An arginine in a helix near the target's C-terminus sits at the center of the binding site, where side chains from all three complementarity-determining regions (CDRs) of the starting nanobody converge on it. The target is a ribbon-helix-helix domain-containing protein from Puniceispirillum. All structures and outcomes here are predicted by a model, so real binding may differ.

Target sequence: MIQKRQKRNVRLAHLRTTIVLEPYIWECISDIMQRESIDLDWFCQEIDKRRQFSSLASSMRIVTLFYFRLLAHSYENSMKKQKAGTPILSAPTTARNPVDHLKSDNLRSAFNRFARNEKRV

Starting nanobody: EVQLLESGGGLVQPGGSLRLSCAASGRSLSTYSMAWFRQAPGKERELVSEIVNETYTYYADSVKGRFTISRDNSKNTLYLQMNSLKPEDTAVYYCNALRDTFDSLYDYWGQGTLVTVSS

Predicted structure:
Amino acid sequence: MIQKRQKRNVRLAHLRTTIVLEPYIWECISDIMQRESIDLDWFCQEIDKRRQFSSLASSMRIVTLFYFRLLAHSYENSMKKQKAGTPILSAPTTARNPVDHLKSDNLRSAFNRFARNEKRV
Amino acid sequence: EVQLLESGGGLVQPGGSLRLSCAASGRSLSTYSMAWFRQAPGKERELVSEIVNETYTYYADSVKGRFTISRDNSKNTLYLQMNSLKPEDTAVYYCNALRDTFDSLYDYWGQGTLVTVSS
Repeated sequence: MIQKRQKRNVRLAHLRTTIVLEPYIWECISDIMQRESIDLDWFCQEIDKRRQFSSLASSMRIVTLFYFRLLAHSYENSMKKQKAGTPILSAPTTARNPVDHLKSDNLRSAFNRFARNEKRV
Repeated sequence: EVQLLESGGGLVQPGGSLRLSCAASGRSLSTYSMAWFRQAPGKERELVSEIVNETYTYYADSVKGRFTISRDNSKNTLYLQMNSLKPEDTAVYYCNALRDTFDSLYDYWGQGTLVTVSS
């Protein structure tokens, strides 16, 4: 494999720094940012606040993996619930859209999992 | 304000079972990520198991297949079922409730309950 890592400048709370990651990891991070409507500086700042032992680059890989692993489990659970019941395709309800809550829950859960992992060895 | 109280610890023989409980007061646990940690004498505290959200539960490799984490939101209580206990499981077990809103971090710990696995 000959893919060169790519660098991007980010702004943290007190400094600017350069992060070097594999192109596929940058693609995954871009996907998170689009799904969650966040920017790279915010994403890096929130990771930096929670890390203790991992480098920023390593921490970004870890949070990215947690995010997509949690997203996959969320979809698997939704498929199990759908198999257990009949889907309602066009029910006329005034119920709030649950998708807005799921969007925030996956990101928060990934950061929670990362923060707990950083409180240990 | 959340207060956590662990119970169910004690002395048990290898191969035995215990069920730990963590009762919460003050606020509902339904919006918190819940976890069990343990700390053996002379060692750092380690994550044992975690209910991250409704769809994801984590277990440390050393307990996978033997321990089961669960919660009952109607009783505001977290559980850890510990089966096939080994002397290496001897530790003080702590309940943890975490909610990170990105604006504020709510991180609550119980006082712990001692589990001793010895013949």

Numbering is sequential along each chain, not by an antibody scheme, and the central arginine is target R116. Each variant mutates the template, the best nanobody so far, and is compared with it.

The first variant carries M to E at position 34, T to G at 55, Y to F at 58 and F to L at 102. M34 grazes target R116, T55 rests on target H73, S74 and N77, and Y58 on target R113. F102, in CDR3, fills a pocket formed by target W42, E46, R50, L107, R108 and F111. Predicted binding is judged far worse than the template's. No reliable pose emerges, and although leucine may underfill the pocket, any of the mutations could be responsible.

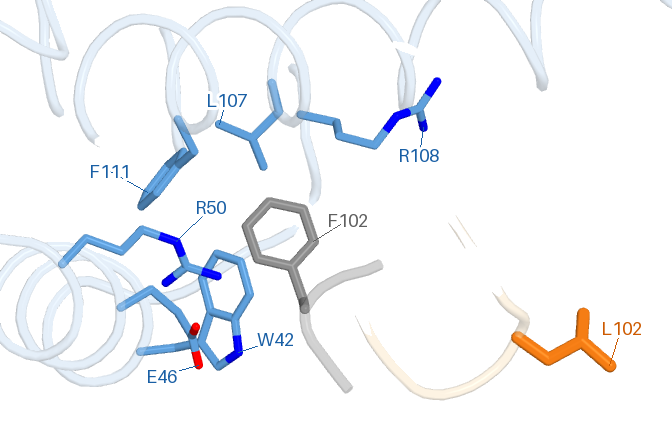
F to L at position 102 near target W42, R50 and F111, overlaid on the template's pose, with the old side chain gray, the new one orange and target residues blue. These views use one predicted model apiece and draw its polar contacts as dashes; only those that persist from model to model count as bonds in the text.

In CDR2, V to H at position 52 is paired with T to L at 55. V52 lies against target L70 and S109, and T55 against target H73, S74 and N77. With both in place, the nanobody is predicted to bind far more loosely. Its placement is uncertain, perhaps because the larger side chains crowd the target's helices.

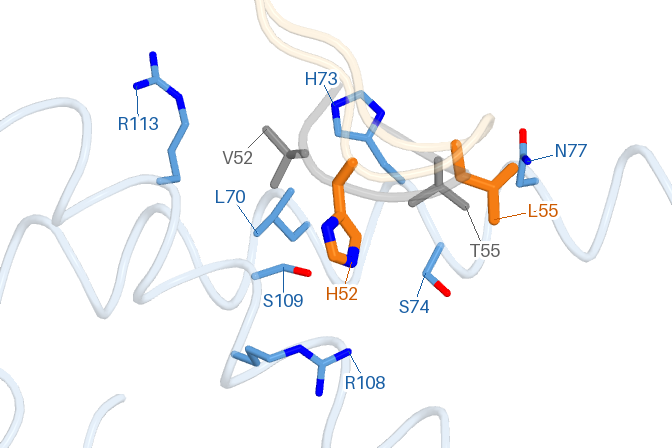
V to H at position 52 and T to L at 55 near target L70, H73 and N77, overlaid on the template's pose.

R to L at position 99 replaces a CDR3 residue with no stable target contact. This variant is predicted to outbind the template and takes its place. L99 packs against target R108, and binder D100 gains a backbone hydrogen bond to target N112. Removing a positive charge beside an arginine-rich helix probably lets the loop settle closer.

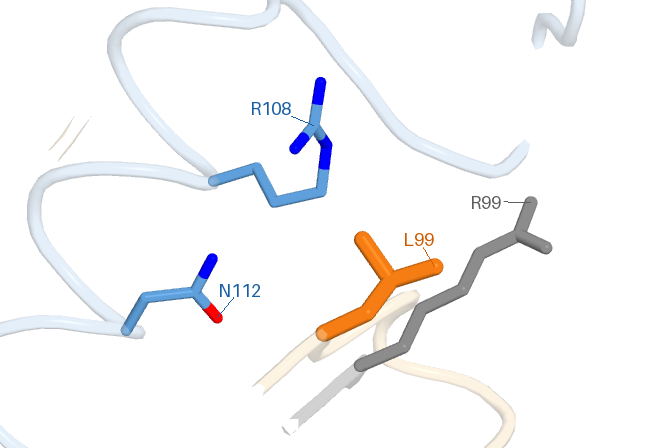
R to L at position 99, with target R108 and N112.

S to P at position 33 alters a CDR1 residue that hydrogen-bonds to target R116 through both backbone and side chain. Should it be made, recognition is expected to deteriorate sharply. The model finds no dependable pose. Proline lacks the hydroxyl and constrains the backbone, so it may disrupt both bonds.

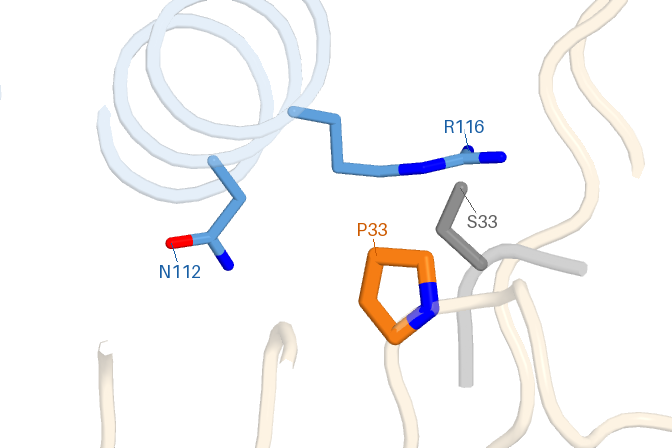
S to P at position 33, with target N112 and R116.

F to M at position 102 changes only the pocket residue, which in this template also reaches target K103. Binding is likely to be far poorer, and no convincing complex forms. A flexible methionine presumably cannot replace a flat ring against target W42 and F111.

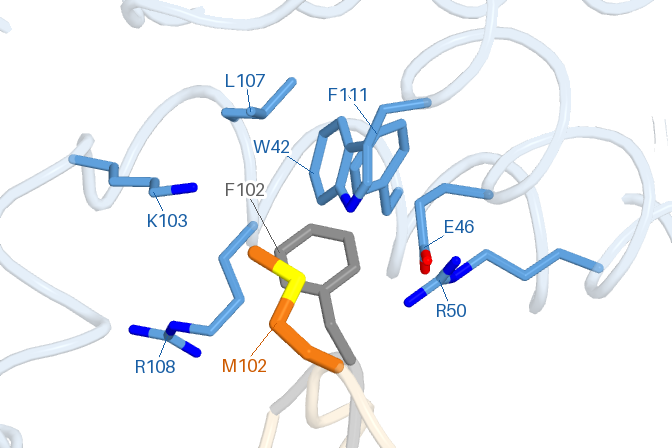
F to M at position 102, with target W42, R50 and F111.

Another variant combines T to N at position 55 with L to I at 105. Here T55 packs only on target N77, and L105 brushes target K119. Its modelled binding is judged better, and it becomes the template. N55 lies along target H73, S74 and N77 and hydrogen-bonds to the latter two, while I105 meets target R50. An amide plausibly suits this polar patch, though either mutation may supply the gain.

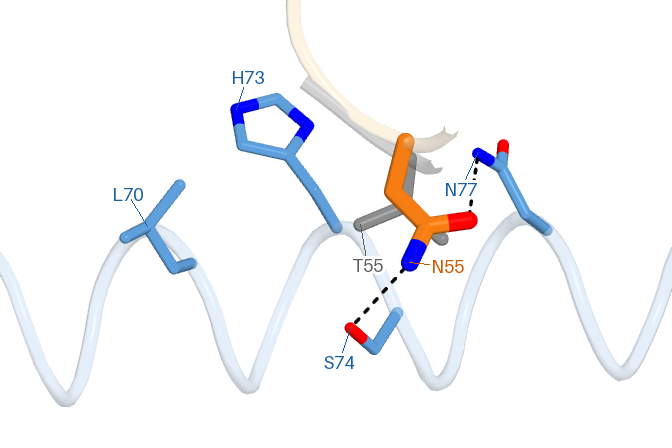
T to N at position 55, with target H73, S74 and N77.

Y to I at position 58 replaces a residue now in marginal contact with target R113. With this mutation, the nanobody is predicted to bind more loosely, and the template stays. I58 does pack on that arginine, so the contacts do not explain the loss.

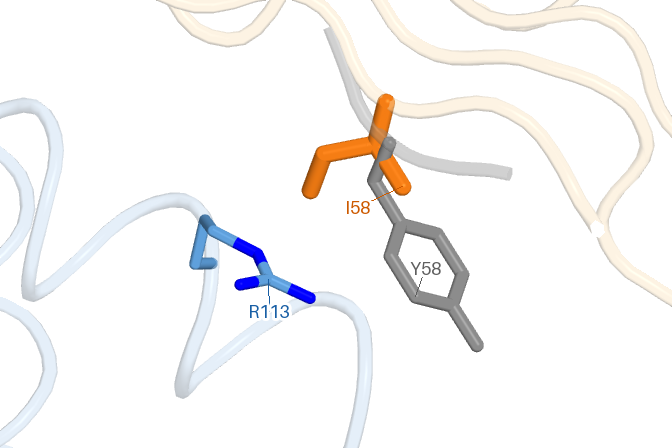
Y to I at position 58, with target R113.

S to A at position 33 is combined with N to L at 55, Y to K at 56 and A to G at 97. S33 bonds to target R116, which A97 grazes, and N55 to target S74 and N77. Y56 bonds to target R69 and covers target L70 and H73. The variant is predicted to underperform the template by a wide margin. It has no trustworthy pose, possibly because several hydrogen bonds are removed and a lysine is placed near target R69.

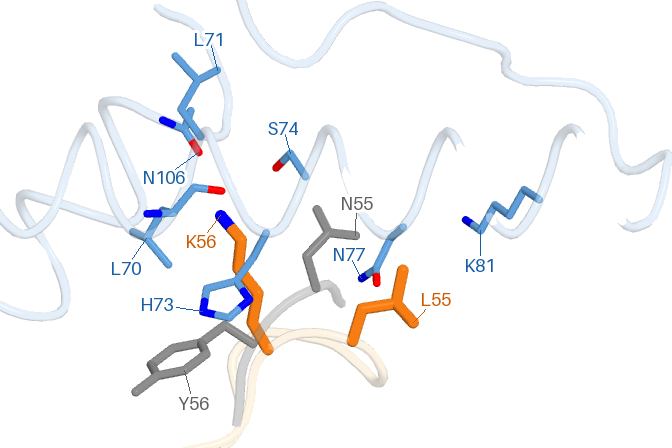
Y to K at position 56 and N to L at 55 near target L70, H73 and N77, overlaid on the template's pose.

E to T at position 50 accompanies V to Y at 52. Binder E50 forms salt bridges with target R113 and R116, and V52 touches target L70. With these changes, predicted recognition deteriorates severely, leaving the binding mode unresolved. Lost charge pairing and added bulk are both plausible causes.

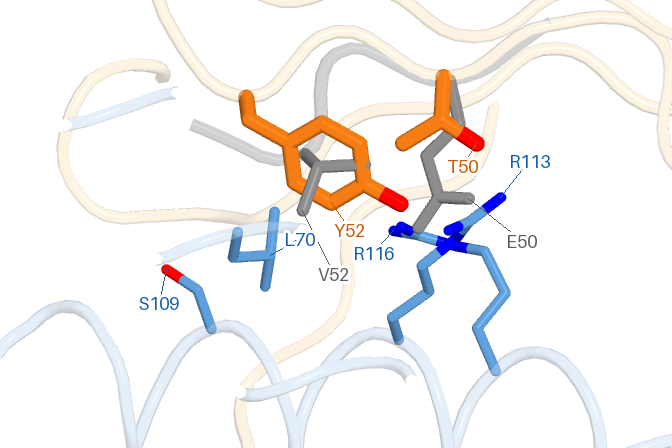
V to Y at position 52 and E to T at 50 near target L70, R113 and R116, overlaid on the template's pose.

S to I at position 33 joins E to W at 50, E to S at 54 and N to Y at 55. S33 and E50 hold target R116, E54 skims target N77, and N55 bonds to target S74 and N77. Binding is likely to be much poorer. The model cannot place this variant reliably, perhaps because the buried arginine faces hydrophobic groups instead of oxygens.

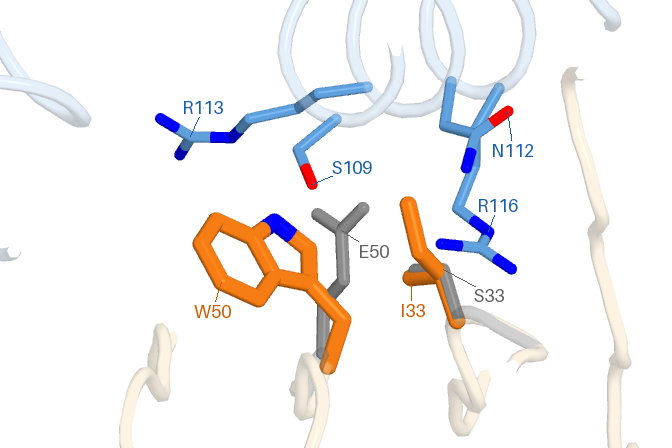
E to W at position 50 and S to I at 33 near target R113 and R116, overlaid on the template's pose.

A further variant has S to A at position 33, V to I at 52, N to Y at 55 and L to R at 98. The first three sites contact target R116, L70 and the N77 patch, respectively, and L98 packs on target N112 and R116. Its computed binding is judged far worse, with no settled pose. Repulsion between the new arginine and target R116 is one of several possible causes.

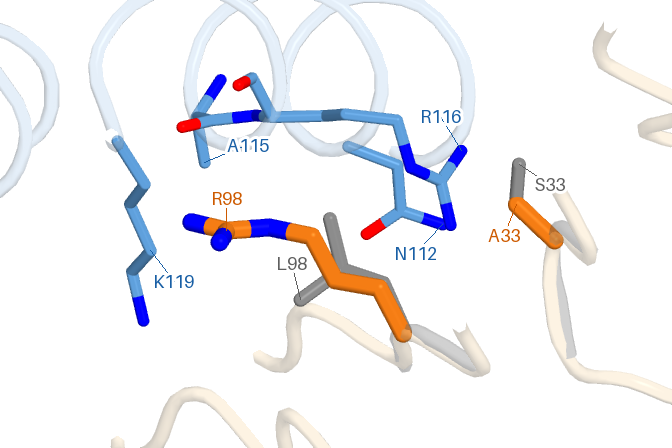
L to R at position 98 and S to A at 33 near target N112, R116 and K119, overlaid on the template's pose.

A to D at position 97 is paired with F to W at 102. A97 only skirts target R116, whereas F102 occupies the target's W42 pocket. With both mutations, the nanobody is expected to bind far more loosely, and its orientation is undetermined. Tryptophan may be too large, but the aspartate could equally disturb CDR3.

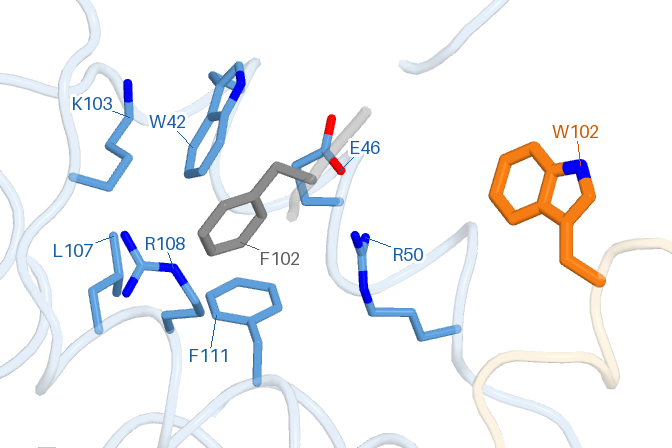
F to W at position 102 near target W42, R50 and F111, overlaid on the template's pose.

Y to I at position 58 returns alongside L to F at 98, F to Y at 102 and D to I at 107. Y58 grazes target R113, L98 packs on target N112 and R116, F102 fills the pocket, and D107 forms a salt bridge with target K119. This variant is predicted to outbind the template and replaces it.

F98 extends its packing to target A115, K119 and V121. Y102 stays against target W42 and F111 and adds hydrogen bonds involving target R50 and the backbone of target R108. I58 and I107 make only light contact, and the K119 salt bridge is gone. Elsewhere, binder T31 gains a backbone hydrogen bond to target R108, and binder D100 packs on target N112. Binder F37 shifts from target R116 to V121, while binder A35 and V52 lose their packing. The aromatic residues plausibly drive the gain, especially as I58 alone is unfavorable, but neither is tested separately.

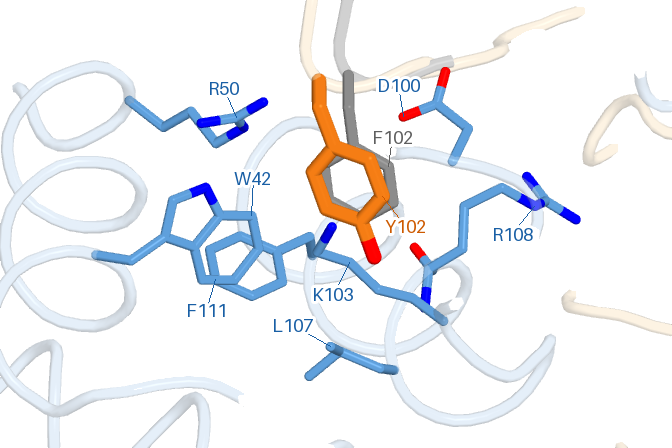
F to Y at position 102, with target W42, R50, R108 and F111.

S to Y at position 33 comes with M to D at 34, N to Y at 96 and D to F at 100. S33 and N96 hydrogen-bond to target R116, which M34 grazes, and binder D100 forms a salt bridge with target R50. Should these be made, recognition is predicted to deteriorate greatly. No credible pose remains, possibly because bulky rings displace polar partners of both arginines.

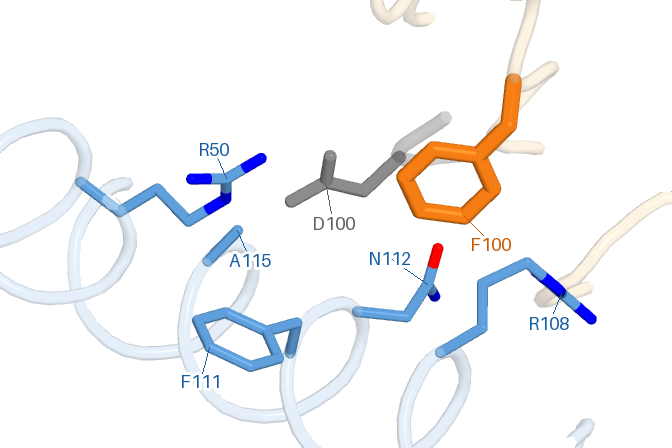
D to F at position 100 near target R50 and N112, overlaid on the template's pose.

I to Y at position 58 is combined with N to L at 96, F to T at 98 and L to T at 99. I58 lightly touches target R113, and L99 target R108 and N112. N96 bonds to target R116, and F98 spans the surface from target N112 to V121. Binding is likely to be far poorer, and the pose is indeterminate. Losing both a hydrogen bond and a broad packing surface may be responsible.

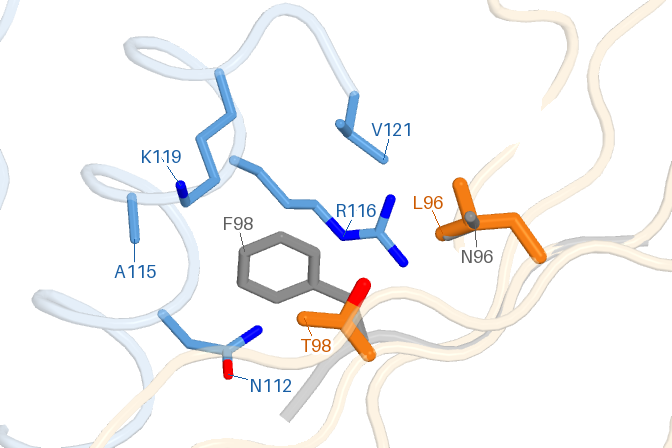
F to T at position 98 and N to L at 96 near target N112, R116 and K119, overlaid on the template's pose.

E to W at position 50 is now made alone, replacing the glutamate paired with target R116. Modelled binding is judged far worse, with no well-defined complex. This suggests the site needs the negative charge, cannot accommodate an indole, or both.

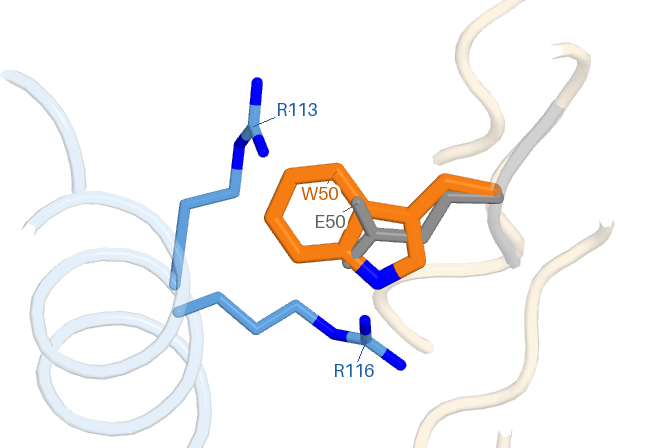
E to W at position 50, with target R113 and R116.

Y to F at position 32 removes a hydroxyl from a CDR1 residue with no lasting target contact. With it, the nanobody is predicted to bind far more loosely. F32 makes no stable contact either, but the pose shifts, and backbone hydrogen bonds from binder T31 to target R108 and binder Y102 to target R50 disappear. The hydroxyl may support the binding loops indirectly.

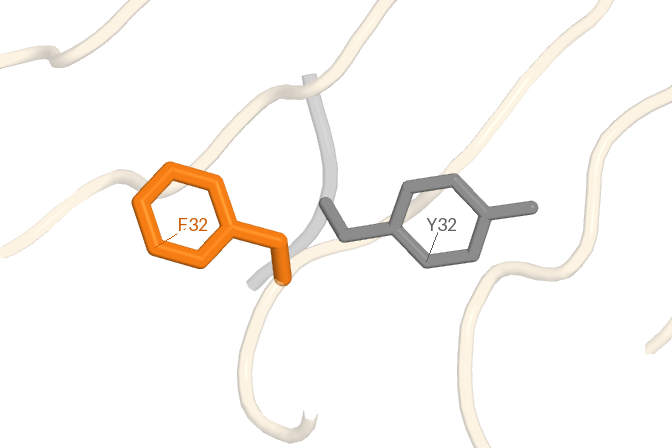
Y to F at position 32, with no target residue near enough to draw.

The best design overall carries N55, I58, F98, L99, Y102, I105 and I107. It is predicted to bind far better than the starting nanobody, with moderate confidence in the interface.

Final nanobody: EVQLLESGGGLVQPGGSLRLSCAASGRSLSTYSMAWFRQAPGKERELVSEIVNENYTIYADSVKGRFTISRDNSKNTLYLQMNSLKPEDTAVYYCNAFLDTYDSIYIYWGQGTLVTVSS

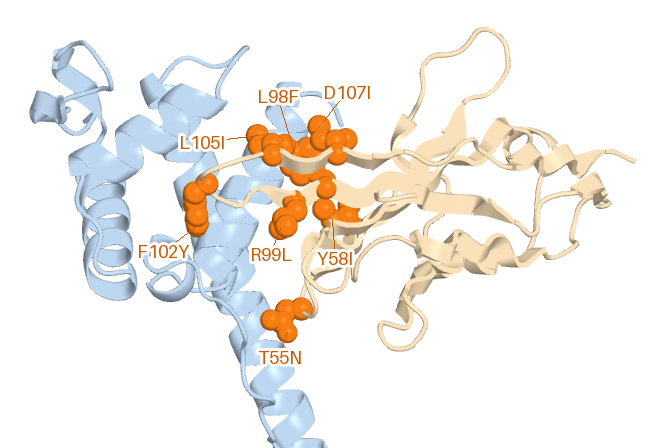
The final complex, with the target pale blue, the binder pale orange and side chains that differ from the start as orange spheres.

The predictions favor a binder that surrounds target R116 with compact oxygen-bearing side chains, namely S33, E50 and N96, and pairs D100 with target R50. They favor a six-membered aromatic ring at binder position 102 in the target's W42 pocket, and hydrophobic residues at 98 and 99 along the target's C-terminal helix. In CDR2, the preferred design keeps N53 bonded to target S109, N55 on the polar patch around target N77, and Y56 over target L70 and H73.

The predictions disfavor proline at binder position 33, tryptophan at 50, methionine at 102 and loss of the Y32 hydroxyl. Larger residues at 52, hydrophobic residues at 55 and added positive charge also look unfavorable, though those appear only in combination with other mutations.